The antibody Fv covers a mixed surface on a CUB domain-containing protein from Ixodidae, the hard ticks. Strands present hydrophobic side chains among aspartates and histidines, and an adjoining loop offers a leucine and accessible backbone.

Target sequence: MEFITTPRFPDDYPPNTDCVWIIEPDVWGTQVKLNFSSFSLEDNCSVDWLDVKSGSNGLAPSVNHYCGQRNPSTLIGTAFMLIFHSDSVGSAKGFNISISAVGLGE

Starting design: VH: QVQLQQPGAELVKPGASVRLSCKASGYVFDFDNIYWVRQRPGQGLQSIGGIFPYFGETNFNERFKTKATLTVDKSSSIAYLQLNSLTSEDSAVYYCTREGFEGGRRIIKYWGQGTLVTVSA VL: DIQMTQTTSSLSASLGDRVTISCRASQDISKYLNWYQQKPDGTVKLLIYYADELLSGVSSRFSGSGSGTDYSLTIKNLEQEDIATYFCQQSYEEPITFGGGTKLEIK

Backbone model:
């Protein structure tokens, strides 16, 4: 099981930060499960956000654009790209996302 | 506020190339996909392709893969469409578009006014 | 590529009417469907996203519906400014694609 966090987590994330993650399963034919164990971003969705794309490149369809304090639902897919952005003001604890494989026949 | 600025018109000769610009203003440019759309006179909208500025990744409609090249200049927030080997069939209005956020989704929200390309001897 | 079909290319209606414009996708696009209005001067704007969500600032006379492969745009109480061409567009997979458009005229 792997984890992705905002920088400095569980301390408040830094300003003016961009992070990009590409998440793919290790084993062909399996899926990836993203579970948000913690999620807290600044409430203004135009300045601090997490964007999730269903696929491994930037032109993949956007699944959701998260901000604020409410934990996102668990996501399951064949691959994900995650983009985190923070501006110069406002901050929060950020997020912790657990990553696990989900296979057929389990 | 997000705006997309395109030049109004370009006159070019058959066989030449042209590079169309799309100057973006407003929020962070790097993570919003830019899509280019062609409209020939009296016809509908045709997707040319898109670019993700952060990595420069591109995808093209098959019919434009050899006709078009997409690039960005992230420092100036300008997207470019280059069209090669122009013929009269390339005479059209060319729009740039940009993603925006709405209701928890990224969608194609912003449109430039279009550049009229005329290919004439 | 996903083909988007608007079988009605042109439509005439009277002021105050209700009209419905249809759009069909060549495969299930899971509501990743947008509707655009192009005015006669060439100006394009988004009306509806995710099949049935009204963009902020767009008149509530516009509404969208549908799922799977079949989608529609409804305009009620037609006004003169509704003279335009209406396009559907899928964002389910790359490359994005548009329907052929439906031109609305007021008679």
């Amino acid at each position: 099981m792997e984890f992705i966090t905002t920088p400095r987590f569980p301390d408040d994330y830094p300003p003016n930060t961009d992070c990009v993650w590409i998440i793919e399963p290790d084993v062909w034919g399996t899926q990836v499960k993203l579970n948000f164990s913690s999620f807290s971003l600044e409430d203004n969705c135009s300045v601090d956000w997490l964007d999730v794309k269903s696929g491994s490149n930037g032109l993949a369809p956007s699944v959701n654009h998260y901000c604020g304090q409410r934990n996102p639902s668990t996501l399951i897919g064949t691959a994900f790209m995650l983009i985190f952005h923070s501006d110069s003001v406002g901050s929060a604890k950020g997020f912790n996302i657990s990553i696990s494989a989900v296979g057929l026949g389990e | 506020q997000v705006q997309l600025q395109q030049p109004g018109a370009e006159l070019v000769k058959p066989g030449a190339s042209v590079r169309l610009s799309c100057k973006a203003s407003g929020y962070v440019f790097d993570f919003d996909n830019i899509y280019w759309v062609r409209q020939r006179p009296g016809q509908g909208l045709q997707s040319i392709g898109g670019i993700f500025p952060y990595f420069g990744e591109t995808n093209f409609n098959e019919r434009f893969k050899t006709k078009a090249t997409l690039t960005v200049d992230k420092s100036s927030s300008i997207a470019y469409l280059q069209l090669n080997s122009l013929t009269s069939e390339d005479s059209a209005v060319y729009y740039c578009t940009r993603e925006g956020f709405e209701g928890g989704r990224r969608i194609i929200k912003y449109w430039g006014q279009g550049t009229l390309v005329t290919v004439s001897a | 590529d996903i083909q988007m079909t608007q079988t009605t290319s042109s439509l005439s209606a009277s002021l105050g009417d209700r009209v419905t414009i249809s759009c069909r996708a060549s495969q299930d696009i899971s509501k990743y469907l947008n509707w655009y209005q192009q005015k006669p001067d060439g100006t394009v704007k988004l009306l509806i996203y995710y099949a049935d969500e009204l963009l902020s600032g767009v008149s509530s006379r516009f509404s969208g519906s549908g799922s799977g492969t079949d989608y529609s745009l409804t305009i009620k109480n037609l006004e003169q400014e509704d003279i335009a061409t209406y396009f559907c567009q899928q964002s389910y997979e790359e490359p994005i694609t548009f329907g052929g458009g439906t031109k609305l005229e007021i008679k």

The structures and outcomes described here all come from computational prediction, and no binding was measured. Numbering runs sequentially along each chain. Binder residues are labelled heavy or light, and all others belong to the target. Each design is made from, and compared with, the best so far, called the incumbent.

## Design 1

Introducing heavy D32N + heavy Y54F + light Y32F is predicted to lower binding sharply. In the starting design, heavy Tyr54 rests on Val20, light Tyr32 grazes Ser62, and heavy Asp32 has no stable partner. The variant loses a charge and two hydroxyls and cannot be placed reliably, which these modest contacts do not explain.

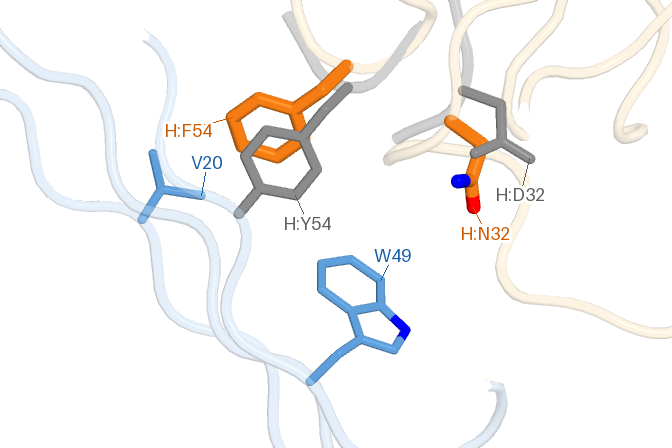
Heavy Y54F + D32N, with old side chains in gray, new ones in orange, and target Val20 and Trp49 in blue. Throughout, dashed lines are the polar contacts of just the one model drawn; the discussion ignores those that don't recur across predictions.

## Design 2

The heavy N33L + G50L variant's predicted affinity decreases greatly. Heavy Asn33 hydrogen-bonds to the Gly58 backbone and lies against Leu59, which heavy Gly50 just reaches. No dependable complex emerges. Leucine cannot make that side-chain bond, and bulk in place of glycine may crowd the target loop.

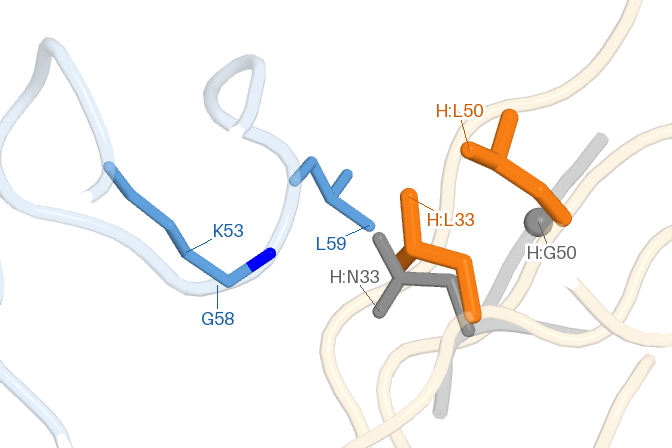
Heavy N33L + G50L beside target Lys53, Gly58 and Leu59.

## Design 3

The predicted consequence of heavy Y35H + G50T + F101I is much weaker binding. Heavy Tyr35 and heavy Phe101 meet Leu59 and His65, respectively, in the incumbent. Both shrink while heavy position 50 grows, plausibly spoiling the fit, but the variant's placement is too uncertain to tell.

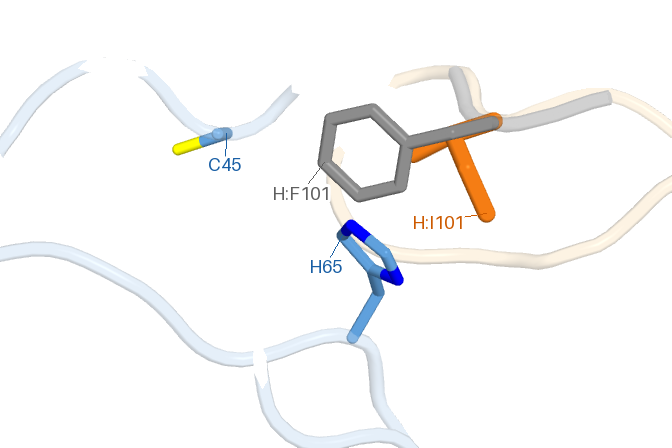
Heavy F101I with target Cys45 and His65.

## Design 4

Introducing heavy V28P + heavy R106S + light E93K is expected to raise binding, and this design becomes the incumbent. Heavy Pro28 only brushes His85, where valine packed. Heavy Ser106 gives up arginine's Asp51 salt bridge and Ser62 contact, while light Lys93 newly grazes Pro61. Elsewhere, heavy Asn59 replaces heavy Tyr35 against Leu59, and heavy Phe101 reaches Ser62. These exchanges do not readily explain the gain.

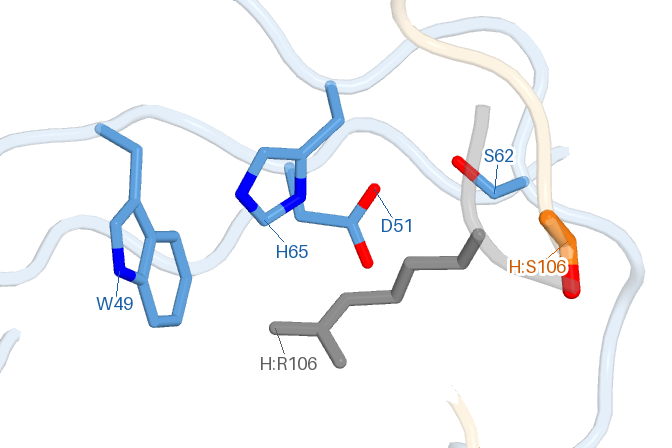
Heavy R106S among target Trp49, Asp51, Ser62 and His65.

## Design 5

The heavy Y27W + E57R variant's computed affinity decreases steeply. Heavy Tyr27 has no lasting contact, whereas heavy Glu57 lies against Asn57 and hydrogen-bonds to the Gly58 backbone. Arginine reverses the charge and replaces an acceptor with a donor, a possible cause, although no trustworthy arrangement is found.

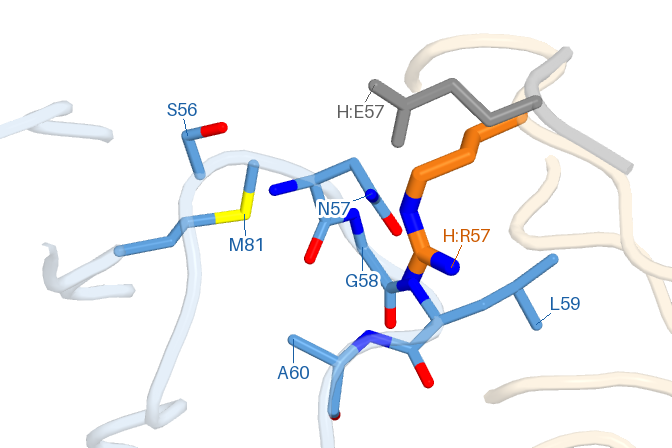
Heavy E57R superimposed on the earlier design's pose, near target Asn57, Gly58 and Leu59.

## Design 6

The modelled consequence of heavy G50Y + Y54I is greatly weakened binding. A large ring replaces glycine at the edge of Leu59, and a branched side chain replaces the ring covering Val20. Crowding or lost packing could be responsible, but the binding geometry is unresolved.

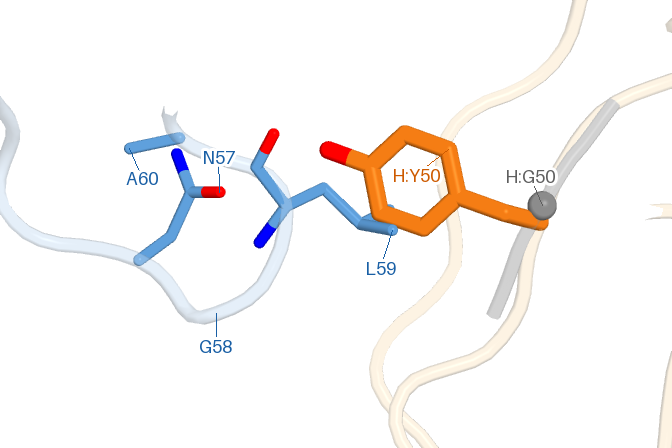
Heavy G50Y overlaid on the earlier design's pose, beside target Gly58, Leu59 and Ala60.

## Design 7

Introducing heavy F31G + F55L is predicted to lower binding severely. Heavy Phe31 spans Asp18, Val20, Trp49 and Ile83, and heavy Phe55 covers Val20 and Met81. The variant finds no convincing position. Glycine would leave a largely hydrophobic patch bare, though the two changes are not separated here.

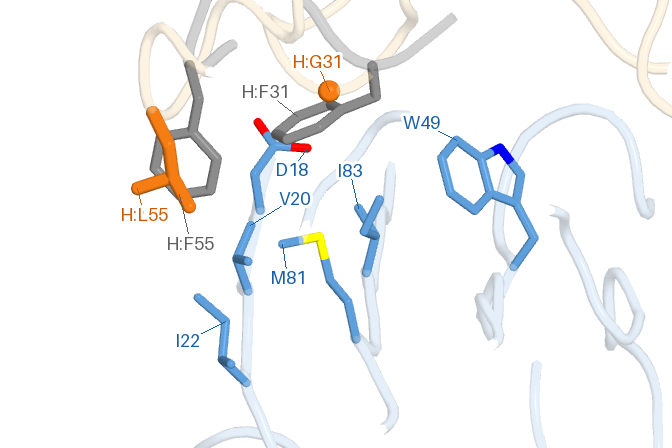
Heavy F31G + F55L facing target Asp18, Val20, Trp49, Met81 and Ile83.

## Design 8

The heavy G104E + S106R variant's predicted affinity increases, and both changes are carried forward. Heavy Glu104 keeps glycine's backbone-to-backbone hydrogen bond with His65 and adds a salt bridge to Arg70, while the restored heavy Arg106 pairs with Asp51 again. Heavy Tyr35 returns to Leu59 in place of heavy Asn59, and heavy Phe101 leaves Ser62. Better charge matching probably contributes, through either change or both.

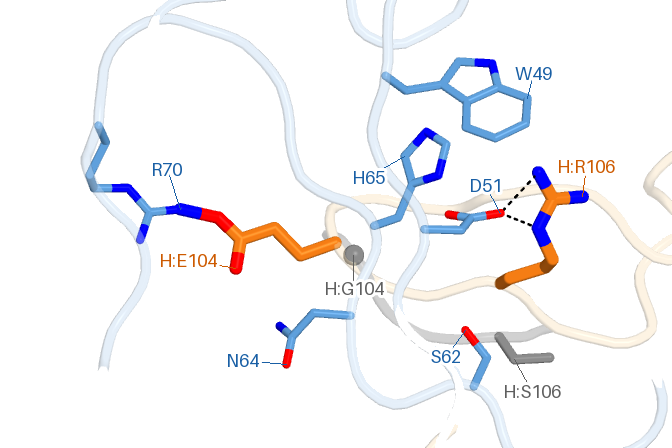
Heavy G104E + S106R with target Asp51, His65 and Arg70.

## Design 9

The expected consequence of heavy N33L + Y54F is weakened binding. Heavy Leu33 still meets Leu59 but loses the Gly58 hydrogen bond, and heavy Phe54 scarcely reaches Val20. Heavy Tyr35 also leaves Leu59. New contacts from heavy Phe52 to Lys53 and heavy Arg106 to Ser62 apparently fail to compensate.

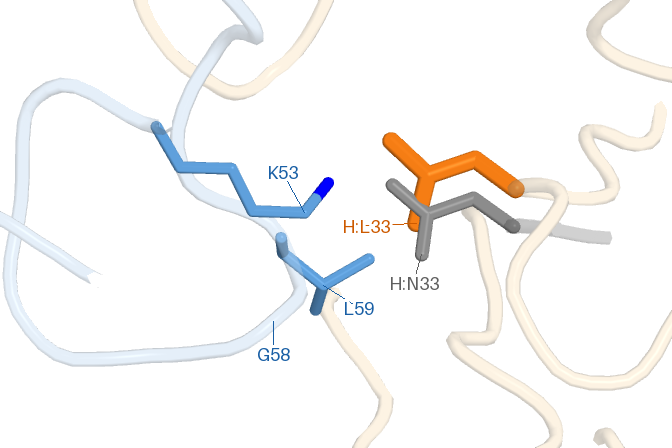
Heavy N33L near target Lys53, Gly58 and Leu59.

## Design 10

Introducing heavy F55L + light K93G is predicted to raise binding, giving a new incumbent. Heavy Leu55 releases Val20 and only skims Met81, and light position 93 has no stable contact before or after. The benefit may be indirect, since light Glu94 gains a hydrogen bond to Asn57, perhaps helped by the flexible neighbouring glycine, and heavy Asn59 regains Leu59.

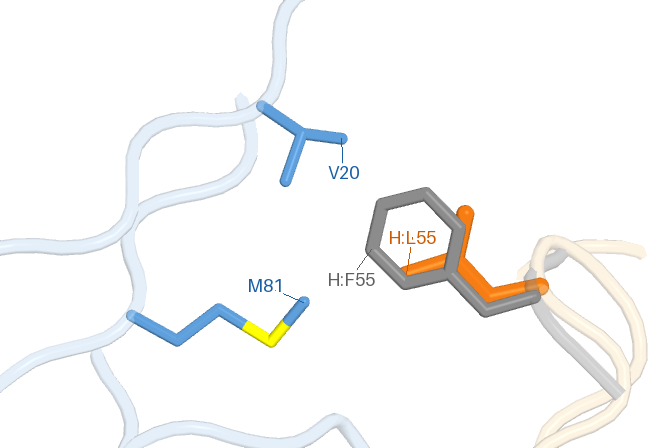
Heavy F55L beside target Val20 and Met81.

## Design 11

The heavy N33Y + F52M variant's modelled affinity decreases sharply. In the incumbent, heavy Asn33 bonds to Gly58 and heavy Phe52 lies across Gly58 and Ile83. The variant has no reliable placement. Tyrosine may be too large to reproduce the bond, and methionine lacks a flat packing face.

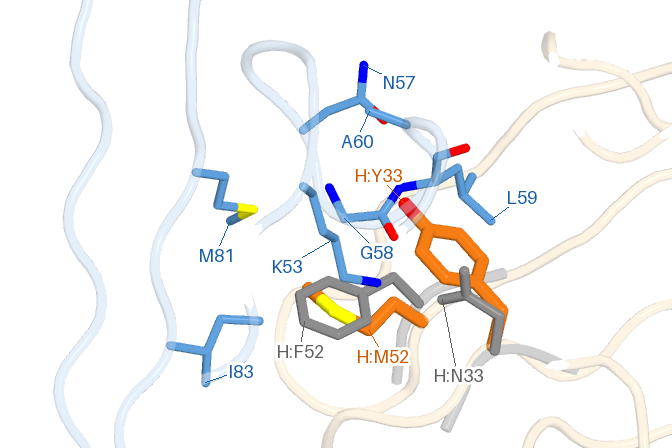
Heavy N33Y + F52M laid onto the earlier design's pose, with target Gly58, Leu59 and Ile83.

## Design 12

The computed consequence of heavy E57W + F101Y + E104Y is far weaker binding. Tryptophan removes the carboxylate beside Gly58, and tyrosine adds a hydroxyl where heavy Phe101 now meets Ser46, Trp49 and His65. Heavy Glu104, by now holding only its backbone bond to His65, also becomes aromatic. The added bulk may not fit, but the complex is too uncertain to show this.

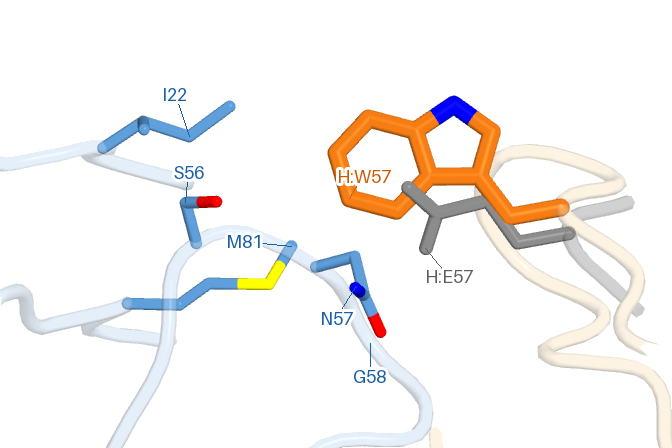
Heavy E57W near target Asn57, Gly58 and Met81.

## Design 13

Introducing heavy N33V + light E94H is expected to lower binding. Heavy Val33 keeps Leu59 but loses the Gly58 bond, and light His94 retains neither glutamate's bond to Asn57 nor its Leu59 contact. Packing also lapses between heavy Tyr35 and Leu59, and between heavy Arg106 and Asp51. Hydrophobic contact alone seems a poor substitute for hydrogen bonds to this loop.

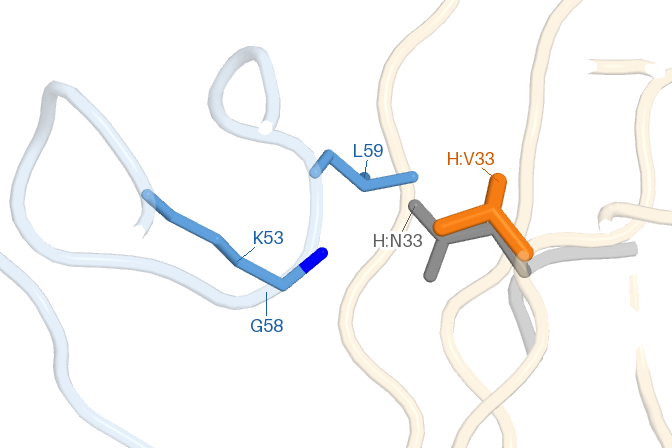
Heavy N33V with target Lys53, Gly58 and Leu59.

## Design 14

The heavy E57Q + R106L variant's predicted affinity decreases. Heavy Gln57 preserves the contacts with Asn57 and Gly58, whereas heavy Leu106 forfeits the salt bridge and merely brushes Asp51, Lys53 and Ser62. The lost ion pair is the likelier cause, though neither change is tested alone.

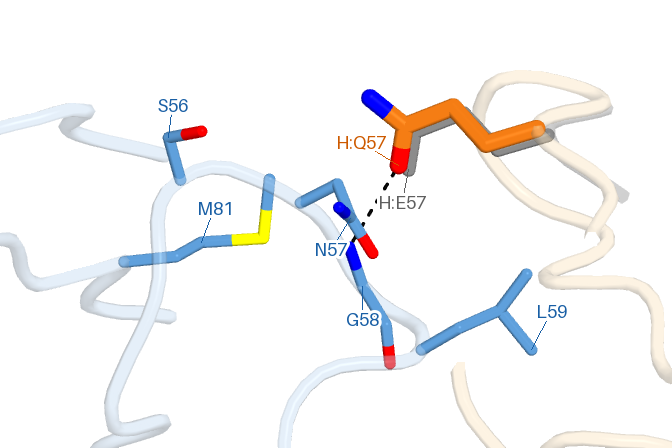
Heavy E57Q beside target Asn57, Gly58 and Leu59.

## Design 15

The predicted consequence of heavy I51L + R106Y is weakened binding. Heavy position 51 grazes Leu59 with either side chain. Heavy Tyr106 trades the Asp51 salt bridge for packing against Ser62 and His65, and heavy Phe52 gains Leu59. The extra packing appears not to repay the loss of charge pairing.

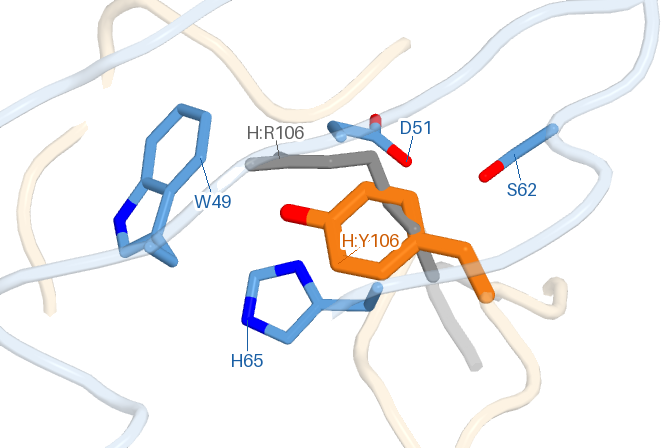
Heavy R106Y among target Asp51, Ser62 and His65.

## Design 16

Introducing heavy N33W + R106T is predicted to lower binding greatly. The changes remove the side chains that bond to Gly58 and pair with Asp51, and no credible complex results. Since the small serine was tolerated at heavy position 106 in an earlier background, the bulky tryptophan is the stronger suspect.

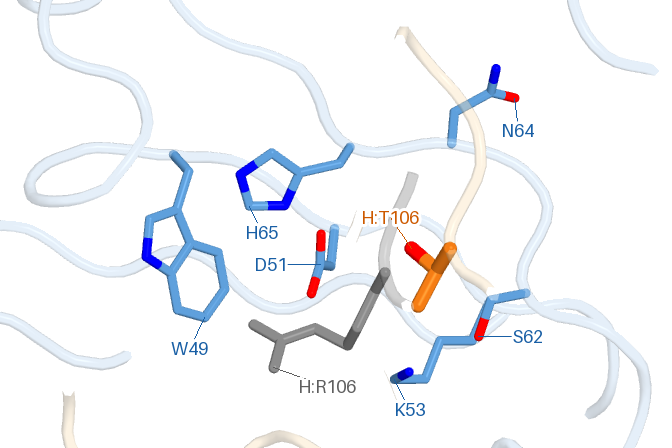
Heavy R106T with target Trp49, Asp51, Lys53 and Ser62.

## Design 17

The heavy F31M + R106H variant's computed affinity decreases steeply. Heavy Met31 retains phenylalanine's contacts with Asp18, Trp49 and Ile83, and heavy His106 still lies against Asp51, with a hydrogen bond replacing the salt bridge. Loss of the phenyl ring and the charge may matter, but such similar contacts do not explain so large a fall.

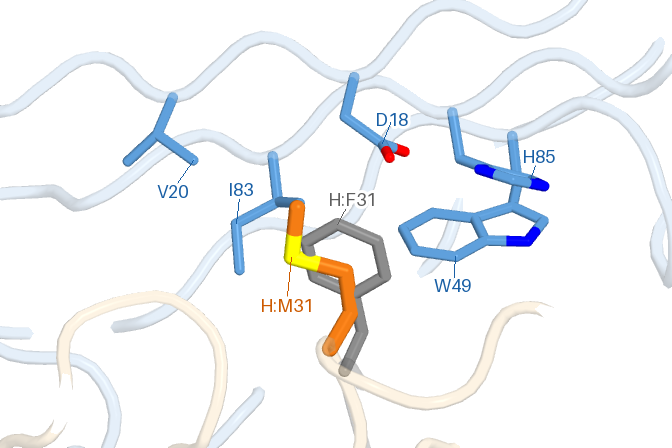
Heavy F31M facing target Asp18, Trp49 and Ile83.

## The resulting interface

Design 10 is the best overall and is predicted to bind far better than the start, with a confidently modelled interface. It carries heavy V28P + F55L + G104E and light E93G, with heavy Arg106 removed and then restored along the way.

Final design: VH: QVQLQQPGAELVKPGASVRLSCKASGYPFDFDNIYWVRQRPGQGLQSIGGIFPYLGETNFNERFKTKATLTVDKSSSIAYLQLNSLTSEDSAVYYCTREGFEGERRIIKYWGQGTLVTVSA VL: DIQMTQTTSSLSASLGDRVTISCRASQDISKYLNWYQQKPDGTVKLLIYYADELLSGVSSRFSGSGSGTDYSLTIKNLEQEDIATYFCQQSYGEPITFGGGTKLEIK

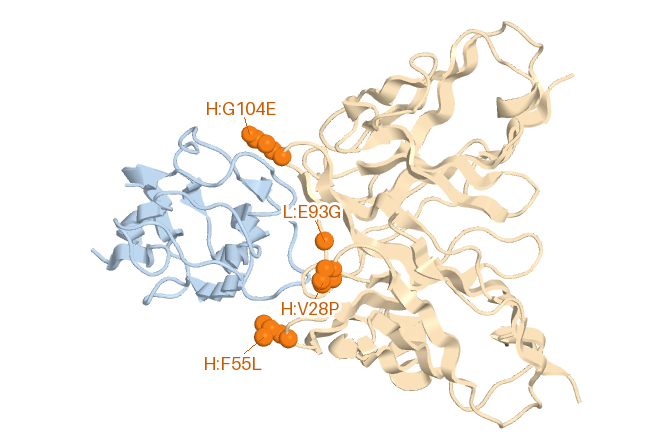
The whole final complex, with the target in pale blue, the binder in pale orange, and side chains that differ from the start as orange spheres.

Because every design combines changes, preferences at single positions are inferences. At the target loop, the predictions favor hydrogen-bonding side chains: heavy Asn33 and heavy Glu57 for the Gly58 backbone, and light Glu94 for Asn57, with heavy Tyr35 and heavy Asn59 helping to surround Leu59. Over the strands they favor aromatic rings: heavy Phe31 on Asp18, Trp49 and Ile83, heavy Phe52 on Ile83, heavy Tyr54 on Val20, and heavy Phe101 on Trp49 and His65. Heavy position 55 can do without a ring.

Heavy position 104 holds His65 through its backbone, as glycine or glutamate, and the Arg70 salt bridge does not persist in the final model. Opposite Asp51, the predictions generally favor heavy Arg106, although one improved design carried serine there. They disfavor designs that put hydrophobic or bulky residues at heavy position 33, enlarge heavy Gly50, place arginine or tryptophan at heavy position 57, or remove the ring of heavy Phe31.